# A nanobody against restriction endonuclease subunit S

The starting design is a nanobody that sits on its target mainly through two loops, with CDR1 lying against a helical surface and CDR2 reaching across to the neighbouring strands and loops. The target is restriction endonuclease subunit S from Alphaproteobacteria, possibly just one domain of it.

Target sequence: MRLLRGINVGVGEVRWEPENTVRWTRKADDKLDAWELQAGDLVLGMDRPWISSGVRVAVMQEDDVPSLLLQRVAALRTHQGLVPPFLYRQLQSEAFVHHFLPETTGVSVPHISPSQIGSFVITVPPEEEQQEIVEHIDEQIRQFGELEAEAERAITLLQERRSALISAAVTGKIDLRDTTSNSTEAA

Starting design: EVQLVESGGGLVRAGGSLRLSCAASLRTFSFLFYAFGWFRQDPGKEREFVAAISGYTGRTSYPDSVKGRFTISKDNARNAVYLQMNNLKPEDTAVYYCAVWRYYYSYSSSPDYWGQGTQVTVSS

Co-folded model of the target and the binder:
């Protein structure tokens, strides 16, 4: 049975690269059932819980189980009234990150705890509204992705133009008009 | 509303393979709230369930008639679902429809949205 460690929890995905996968052999009376993960569980790395690409939180998939939860990964399950995709998006939010920052801003928080996670307060609207909010967020995420792709293509094109212009100048393809030509019909 | 566009259908010899794709687009849509699936239909008959996958967990389901031959998969980043069909038989000839259930209300046996369908024909 695989052990889910912090290194396995990425931004939006669980990764089981061979060099990072550790296994534990279950015994009949090892009392580990309470730490067994289920598909649909939200898992959050508690050491370096966010990086430049986002919060290290993911949804356990069917092919991520069976697996066991380790100490530096938090698992969250929702109760009636809180829709799992809504909680997932809340944990990815700036509000979640700011919850752990000191009153002054900008200080990195390398570790967070289950009690700090549990004290994060969210407003829980009716379930239909939770769905509408998530659908709006996901549309915005897709639109930003399209804009990033367009910007990246534009940057690539500008870099190509700059290289071509430099190349043309170096090879003399640009006429420098440095020689005098006197063309008189009066020949 | 969700719009579903299927592709990848066609004519194939028995024993061959096809890969169907279904892209979900238009309007606000969260892949995480839905299950996705494929049904197929012979003329004059009811649609037959072929495969389903949860957008949230990736849990899959298949009837015995296709289990082991067909594989459903998802790509959350592209909002797409795929059906890999291997070892195709003439009995698999049908119009294949992409379908969506609301995950939150998924106890219903009937999908909430349907695609327009793509023809798969398996010749002997």
């Amino acid at each position: 049975m695989r052990l889910l460690r912090g290194i396995n929890v990425g931004v939006g995905e669980v990764r089981w690269e061979p060099e990072n996968t550790v296994r534990w052999t279950r015994k009949a009376d090892d009392k580990l059932d309470a730490w067994e993960l289920q598909a649909g569980d939200l898992v959050l790395g508690m050491d370096r819980p966010w990086i430049s690409s986002g919060v290290r939180v993911a949804v356990m998939q069917e092919d991520d189980v069976p697996s066991l939860l380790l100490q530096r990964v938090a698992a969250l399950r929702t109760h009636q009234g809180l829709v799992p995709p809504f909680l997932y998006r809340q944990l990815q939010s700036e509000a979640f990150v700011h919850h752990f920052l000191p009153e002054t801003t900008g200080v990195s928080v390398p570790h967070i705890s289950p009690s700090q996670i549990g004290s994060f307060v969210i407003t829980v609207p009716p379930e239909e509204e939770q769905q509408e909010i998530v659908e709006h967020i996901d549309e915005q995420i897709r639109q930003f992705g399209e804009l990033e792709a367009e910007a990246e293509r534009a940057i690539t094109l500008l870099q190509e133009r700059r290289s071509a212009l430099i190349s043309a100048a170096v090879t003399g393809k640009i006429d420098l008009r440095d020689t005098t030509s006197n063309s008189t019909e009066a020949a | 509303e969700v719009q579903l566009v299927e592709s990848g259908g066609g004519l194939v010899r028995a024993g061959g393979s096809l890969r169907l794709s279904c892209a979900a687009s238009l309007r606000t849509f969260s892949f995480l709230f839905y299950a996705f699936g494929w049904f197929r239909q012979d003329p004059g008959k009811e649609r037959e369930f072929v495969a389903a996958i949860s957008g949230y967990t990736g849990r899959t389901s298949y009837p015995d008639s296709v289990k082991g031959r067909f594989t459903i998969s998802k790509d959350n980043a592209r909002n797409a679902v795929y059906l890999q069909m291997n070892n195709l038989k003439p009995e698999d000839t049908a119009v294949y429809y992409c379908a969506v259930w609301r995950y939150y209300y998924s106890y219903s046996s009937s999908p909430d949205y349907w695609g327009q369908g793509t023809q798969v024909t398996v010749s002997s």

Residues are numbered sequentially along each chain, not by an antibody scheme. Every structure and binding effect here, however plausible, is computed rather than measured.

In CDR1, Leu32 and Phe33 cover a largely nonpolar target patch that includes Val83, Pro85, Tyr88 and Val134, while Ser30 and Tyr34 hydrogen-bond to the helix carrying Gln131, Glu135 and Asp138. In CDR2, Tyr56 rests against the target's Val59, Pro84 and Pro85, and Arg59 forms a salt bridge with its Glu62. Framework Lys74 hydrogen-bonds to target Gln61.

Each round makes substitutions in the incumbent, the best design so far, and is judged against it.

## Round 1: Tyr56→Phe + Tyr105→Ser

Tyr56 packs against target Gly40, Val59, Pro84 and Pro85, with a backbone hydrogen bond to Gln61. Tyr105, in CDR3, has no steady contact. The pair leaves the binder's predicted hold tighter, and both substitutions are carried forward.

Phe56 keeps the same contacts, and Ser105 remains uninvolved. Shedding a hydroxyl may suit this nonpolar site, but the contacts do not explain the gain or say which change supplies it.

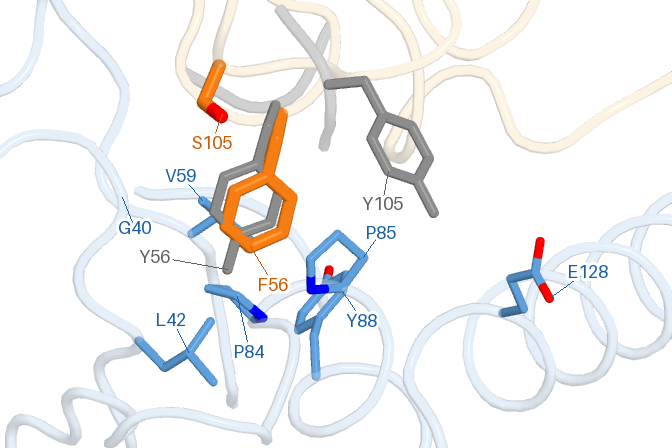
Tyr56→Phe + Tyr105→Ser with target Val59, Pro84, Pro85 and Tyr88; in close-ups, old side chains are gray, new ones orange and target residues blue. Dashes in these pictures mark polar contacts in a single prediction; the text goes by what most predictions agree on, which may be fewer bonds.

## Round 2: Leu32→Ala + Thr57→Leu

Leu32 leans on target Tyr88. Thr57 touches target Ala39 and shares a main-chain hydrogen bond with Glu62. With these substitutions, predicted contact with the target should weaken sharply, so the incumbent stays.

The variant has no reliable placement from which to read new contacts. Alanine probably falls short of Tyr88, though the bulkier leucine at 57 could also be responsible.

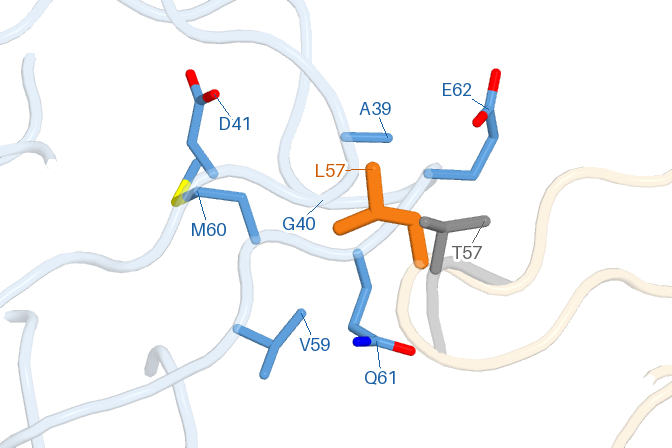
Thr57→Leu, overlaid on the incumbent's pose, with target Ala39, Gly40, Gln61 and Glu62.

## Round 3: Phe33→Asn + Arg59→Tyr

Phe33 lies against target Val83, Pro85 and Gln131, and Arg59 against Glu62. The modelled interface afterwards is much less stable, and the pair is dropped.

No convincing arrangement emerges. Asparagine brings a polar amide to a mostly nonpolar patch, while tyrosine removes a positive charge beside a glutamate. Either could be costly.

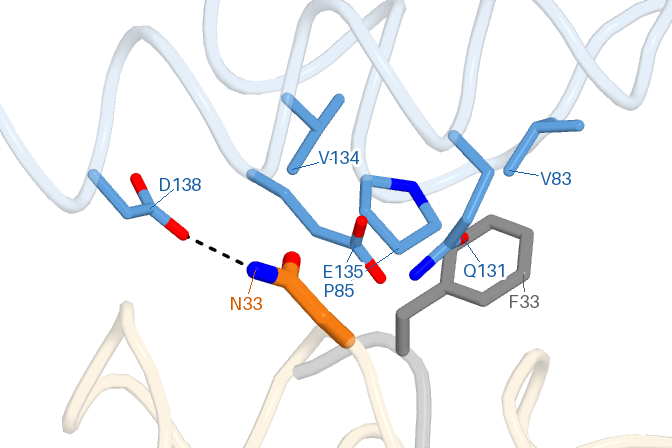
Phe33→Asn with target Val83, Pro85, Gln131 and Val134.

## Round 4: Tyr34→Leu + Thr57→Gly

Tyr34 hydrogen-bonds to target Gln131 and Glu135, while Thr57 sits by Ala39 and Glu62. Carrying both substitutions, the binder is predicted to bind far worse than the incumbent, which stands.

The model cannot settle on a position for it. Leucine's side chain cannot hydrogen-bond, and glycine may make CDR2 too flexible where its backbone meets the target.

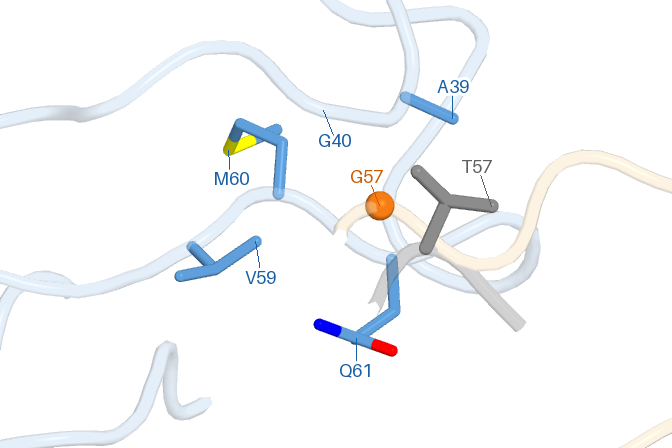
Thr57→Gly with target Ala39, Gly40 and Gln61.

## Round 5: Ser30→Asn + Phe56→Tyr

Ser30 nestles against target Glu135 and Asp138, hydrogen-bonding to the latter. Phe56 occupies the site by target Val59 and the two prolines. The changes leave the computed grip much looser, and neither is kept.

The new contacts are uncertain. Since the starting design sits on the target with Tyr56, suspicion falls more on Asn30, which may be too large for serine's place against the helix.

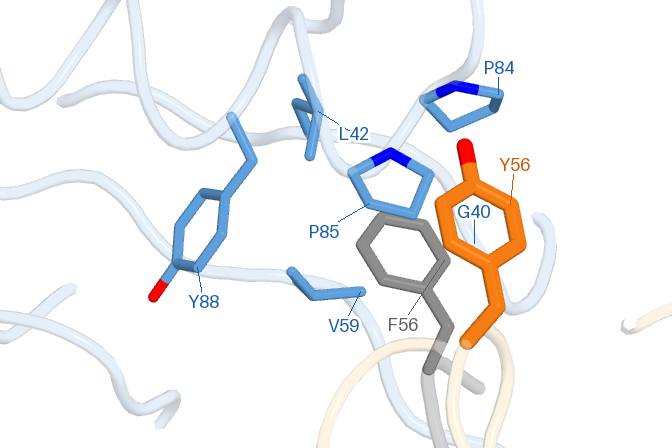
Phe56→Tyr, overlaid on the incumbent's pose, with target Leu42, Val59, Pro84 and Pro85.

## Round 6: Phe56→Val + Thr57→Asp

These CDR2 neighbours together touch target Ala39, Gly40, Val59, Pro84 and Pro85, and bond through their backbone to Gln61 and Glu62. Once both are replaced, contact is expected to weaken greatly, and the incumbent remains.

There is no trustworthy model of the complex. Valine is hydrophobic but probably too short to cover the surface that the ring spans. Aspartate's share cannot be separated out.

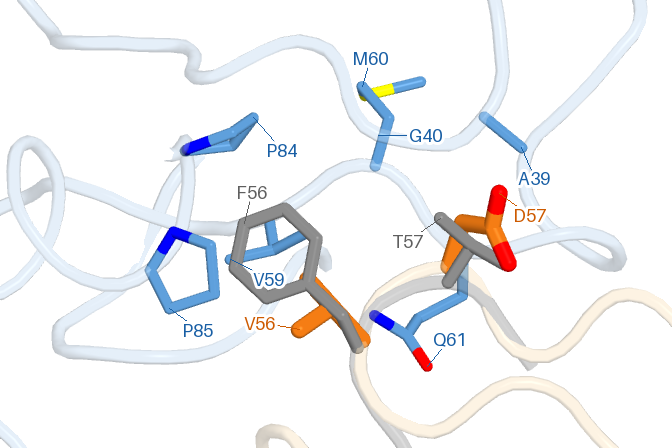
Phe56→Val + Thr57→Asp, overlaid on the incumbent's pose, with target Ala39, Val59, Pro84 and Pro85.

## Round 7: Leu32→Phe + Phe56→Arg

Leu32 meets target Tyr88, and Phe56 the adjoining surface of Val59, Pro84 and Pro85. The resulting interface is predicted to be far less stable, so the variant is set aside.

Its placement is unresolved. Arginine would put a charge among nonpolar groups, which seems the likelier problem, although a rigid ring at 32 might also crowd Tyr88.

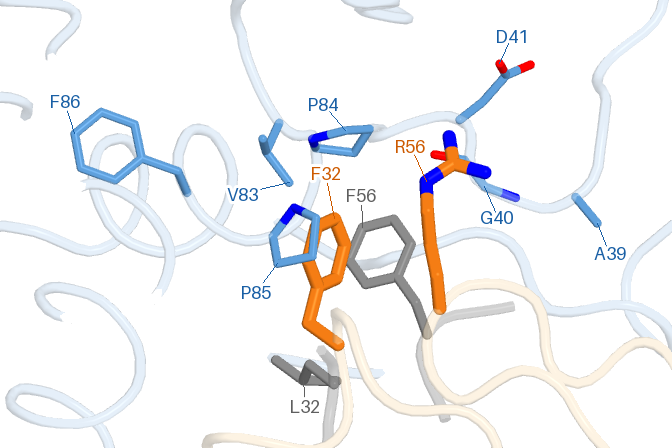
Leu32→Phe + Phe56→Arg, overlaid on the incumbent's pose, with target Gly40, Val83, Pro84 and Pro85.

## Round 8: Tyr34→Ile + Gly58→Pro

Tyr34 bonds to target Gln131 and Glu135, whereas Gly58 only grazes Gln61 and Glu62. With this pair, the binder is expected to bind much worse than the incumbent, and nothing carries forward.

No clear binding geometry is found. Isoleucine, like leucine, offers Glu135 no polar partner, and proline may distort a turn that relies on glycine's freedom.

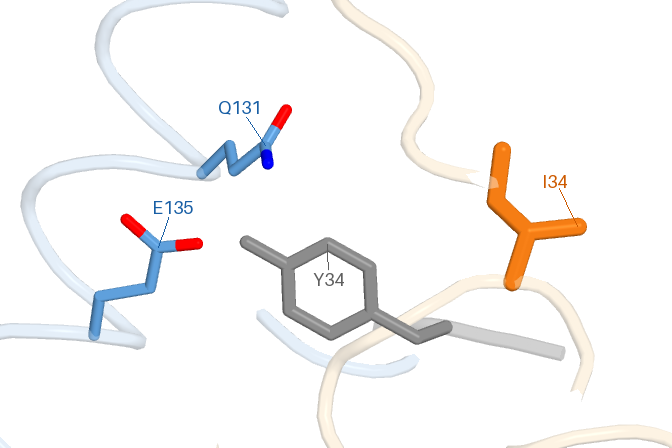
Tyr34→Ile, overlaid on the incumbent's pose, with target Gln131 and Glu135.

## Round 9: Thr28→Asp + Leu32→Glu

In the incumbent, Thr28 just brushes target Glu139, and Leu32 rests on Tyr88. The substitutions leave the modelled hold far looser and are discarded.

The binder cannot be placed with confidence. Two added carboxylates near a helix bearing Glu135, Asp138 and Glu139 plausibly cause repulsion, and Tyr88 would lose a hydrophobic neighbour.

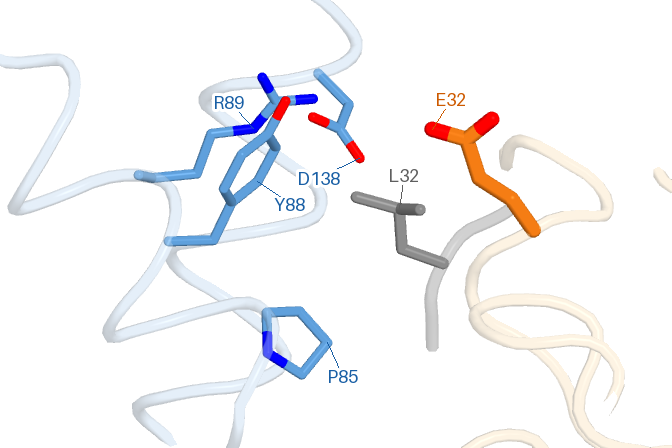
Leu32→Glu with target Pro85, Tyr88, Arg89 and Asp138.

## Round 10: Thr28→Gln + Ser30→Tyr

Thr28 lies at the fringe by target Glu139, while Ser30 sits close against Glu135 and Asp138. When both are enlarged, computed contact should weaken markedly, and the incumbent is retained.

The prediction offers no dependable contacts. As in round 5, a larger residue at 30 may push CDR1 off the helix, though neither round tests this alone.

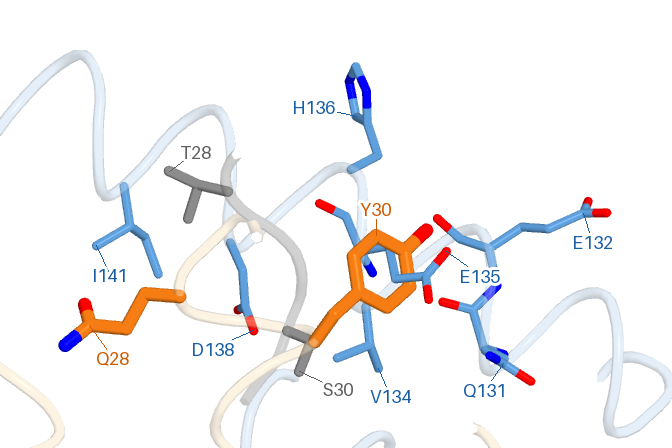
Thr28→Gln + Ser30→Tyr, overlaid on the incumbent's pose, with target Val134, Glu135 and Asp138.

## Round 11: Phe33→Asp + Arg59→Tyr

Phe33 covers target Val83, Pro85 and Gln131, and Arg59 touches Glu62. The interface after this change is much less stable in the model, so neither substitution stays.

The orientation is again undetermined. Burying aspartate beside valine and proline should be unfavourable, but this round shares Tyr59 with round 3, and that could account for both results.

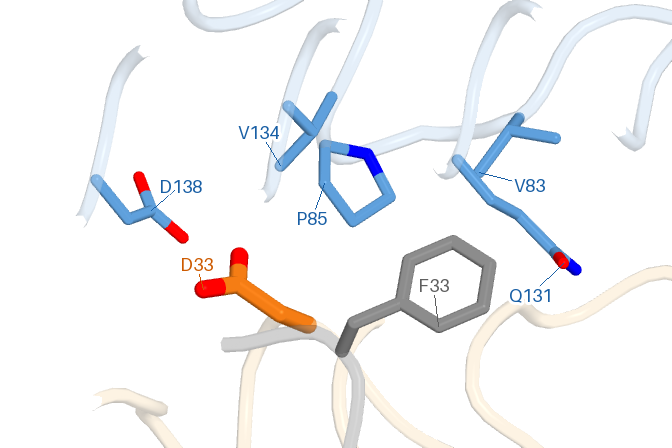
Phe33→Asp with target Val83, Pro85, Gln131 and Val134.

## Round 12: Phe33→Tyr + Phe56→Met + Gly58→Ile

Phe33 and Phe56 both touch target Pro85, and Gly58 skims Gln61 and Glu62. Carrying all three substitutions, the binder is predicted to bind far worse than the incumbent, which keeps its place.

No credible complex results. Tyrosine adds a hydroxyl that may go unpaired, methionine lacks a flat ring, and isoleucine may strain the glycine turn. Their effects cannot be disentangled.

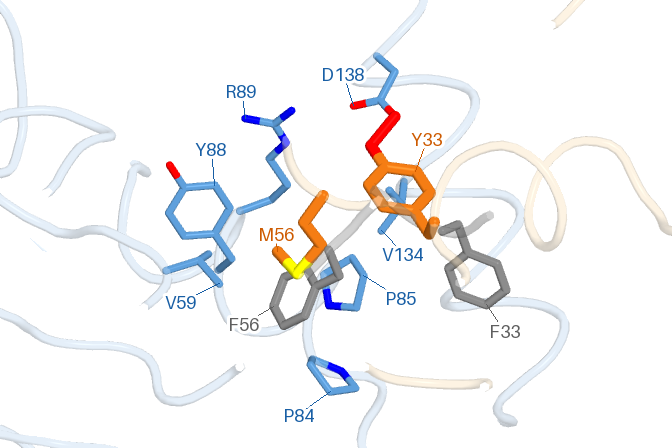
Phe33→Tyr + Phe56→Met with target Val59, Pro84, Pro85 and Val134.

## Round 13: Tyr34→Arg + Tyr103→Asn

Tyr34 hydrogen-bonds to target Gln131 and Glu135, and Tyr103 in CDR3 has no lasting contact. The pair leaves the predicted hold tighter, and this variant becomes the incumbent.

Arg34 forms a salt bridge with Glu135 in place of tyrosine's hydrogen bonds. Asn103 makes no steady contact, and the binder's Tyr104 loses a contact it had with target Pro84. The charge pair is the likely benefit, consistent with the poor showing of the variants with leucine or isoleucine here, although Asn103 may contribute indirectly.

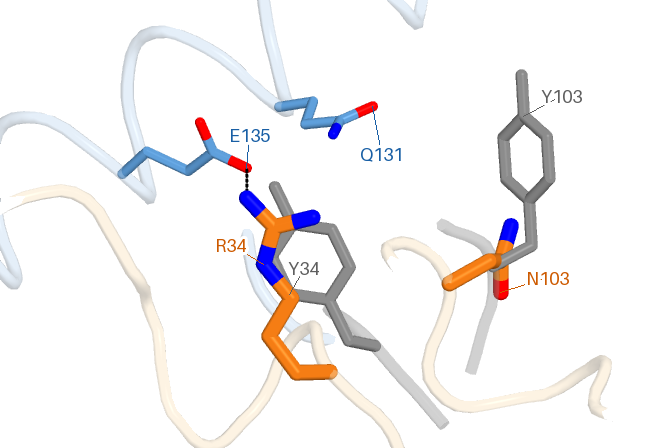
Tyr34→Arg + Tyr103→Asn with target Gln131 and Glu135.

## Round 14: Phe33→Trp + Arg102→Lys

Phe33 contacts target Val83, Pro85 and Gln131, and Arg102 only just reaches Gln131. With these substitutions, modelled contact should strengthen, and both are adopted.

Trp33 keeps the old contacts, extends to Gln130 and Val134, and hydrogen-bonds to Gln131. Lys102 stays marginal, while Phe56 now also touches target Tyr88. The indole's broad face and hydrogen-bond donor plausibly suit this partly polar edge of the patch, though its effect is not isolated.

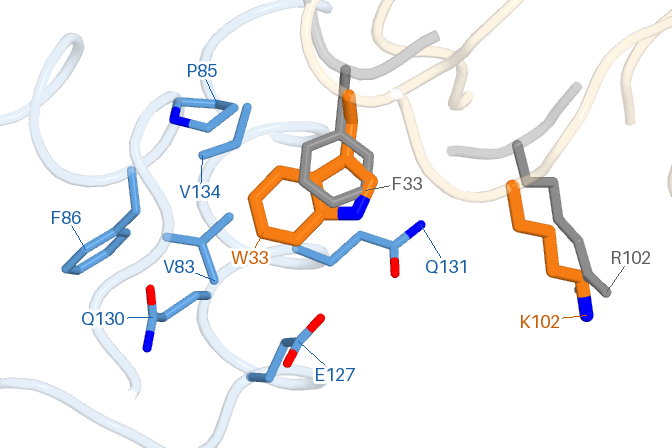
Phe33→Trp + Arg102→Lys with target Val83, Pro85, Gln130, Gln131 and Val134.

## Round 15: Trp33→Ala + Thr57→Glu + Ser106→Arg

Trp33 spans the target from Val83 and Pro85 to Gln131 and Val134. Thr57 touches Ala39 and Gly40 and keeps its main-chain bond to Glu62, while Ser106 in CDR3 has no steady partner. The new interface is computed to be far less stable, and the incumbent holds.

The variant finds no well-defined seat. It loses a large ring and gains two charges at once, so this result alone cannot identify the cause.

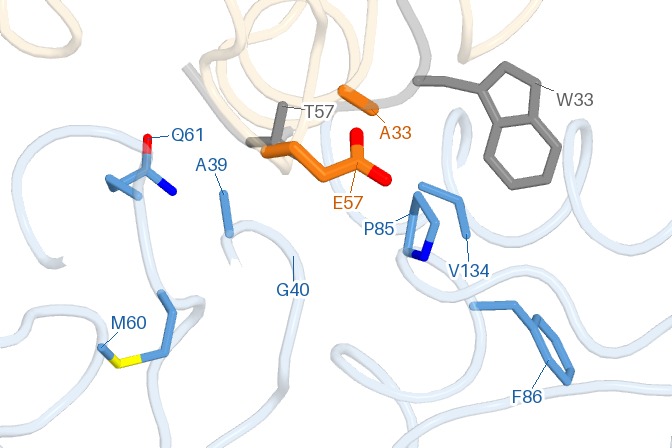
Trp33→Ala + Thr57→Glu, overlaid on the incumbent's pose, with target Ala39, Gly40, Pro85 and Val134.

## Round 16: Trp33→Ala + Thr57→Glu + Trp101→Ser

Trp33 and Thr57 start with the contacts just described, and Trp101 in CDR3 has no consistent contact with the target. Carrying these three substitutions, the binder is predicted to bind better than the incumbent and replaces it.

Ala33 touches Pro85 and hydrogen-bonds to Gln131 through its backbone. Glu57 preserves threonine's contacts, and Ser101 makes no steady ones. Ser30 gains a backbone bond to target Glu135, Phe56 reaches Leu42 and Asn103 meets Gln131, while Arg59 lets go of Glu62.

Since round 15 also has Ala33 and Glu57, the difference lies in CDR3: Arg106 may be harmful, Ser101 helpful, or both. Perhaps removing two tryptophans lets the loops settle closer. Evidently position 33 does not always need a ring.

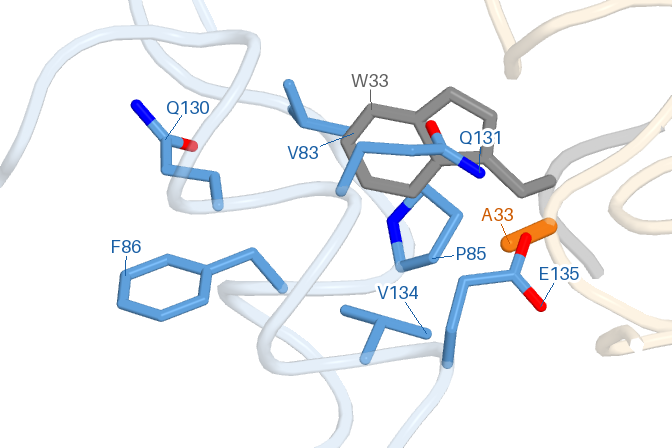
Trp33→Ala with target Val83, Pro85, Gln131 and Val134.

## The resulting design

The round 16 variant is the best overall, with a confidently modelled interface and far better predicted binding than the start. It carries Phe33→Ala + Tyr34→Arg + Tyr56→Phe + Thr57→Glu + Trp101→Ser + Arg102→Lys + Tyr103→Asn + Tyr105→Ser.

Final sequence: EVQLVESGGGLVRAGGSLRLSCAASLRTFSFLARAFGWFRQDPGKEREFVAAISGFEGRTSYPDSVKGRFTISKDNARNAVYLQMNNLKPEDTAVYYCAVSKNYSSYSSSPDYWGQGTQVTVSS

Here the binder's Tyr104 lies against target Val83, Pro84 and Pro85, with a backbone bond to Gln131. Its Leu26 and Arg27 both touch target Arg142, and Arg27 offsets that like-charge approach with a salt bridge to Glu146.

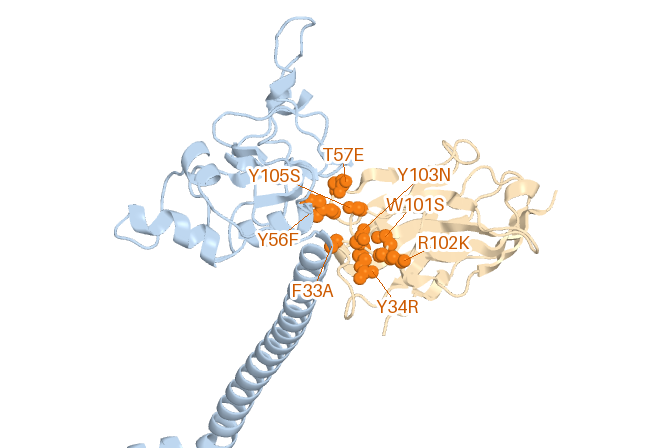
The whole final complex, with the target pale blue, the binder pale orange and side chains that differ from the start as orange spheres.

## What this target wants

The predictions favor nonpolar cover around the target's Pro84, Pro85 and Tyr88, supplied by phenylalanine at binder position 56, leucine at 32 and tyrosine at 104. Along the acidic helix, they favor a small hydrogen-bonding serine at 30 for Asp138 and arginine at 34 for Glu135.

Position 33 depends on its surroundings, with tryptophan and alanine each appearing in an improved design. Position 57 bonds through its backbone and can accommodate threonine or glutamate, with glycine retained at 58. CDR3 deserves attention even away from the interface, since every predicted gain includes a substitution there.

The predictions argue against bulk at 30, aliphatic residues at 34, loss of the ring at 56, asparagine or aspartate at 33, and added acids at 28 and 32. Each of these comes from combined substitutions, so they are cautions rather than rules for single residues.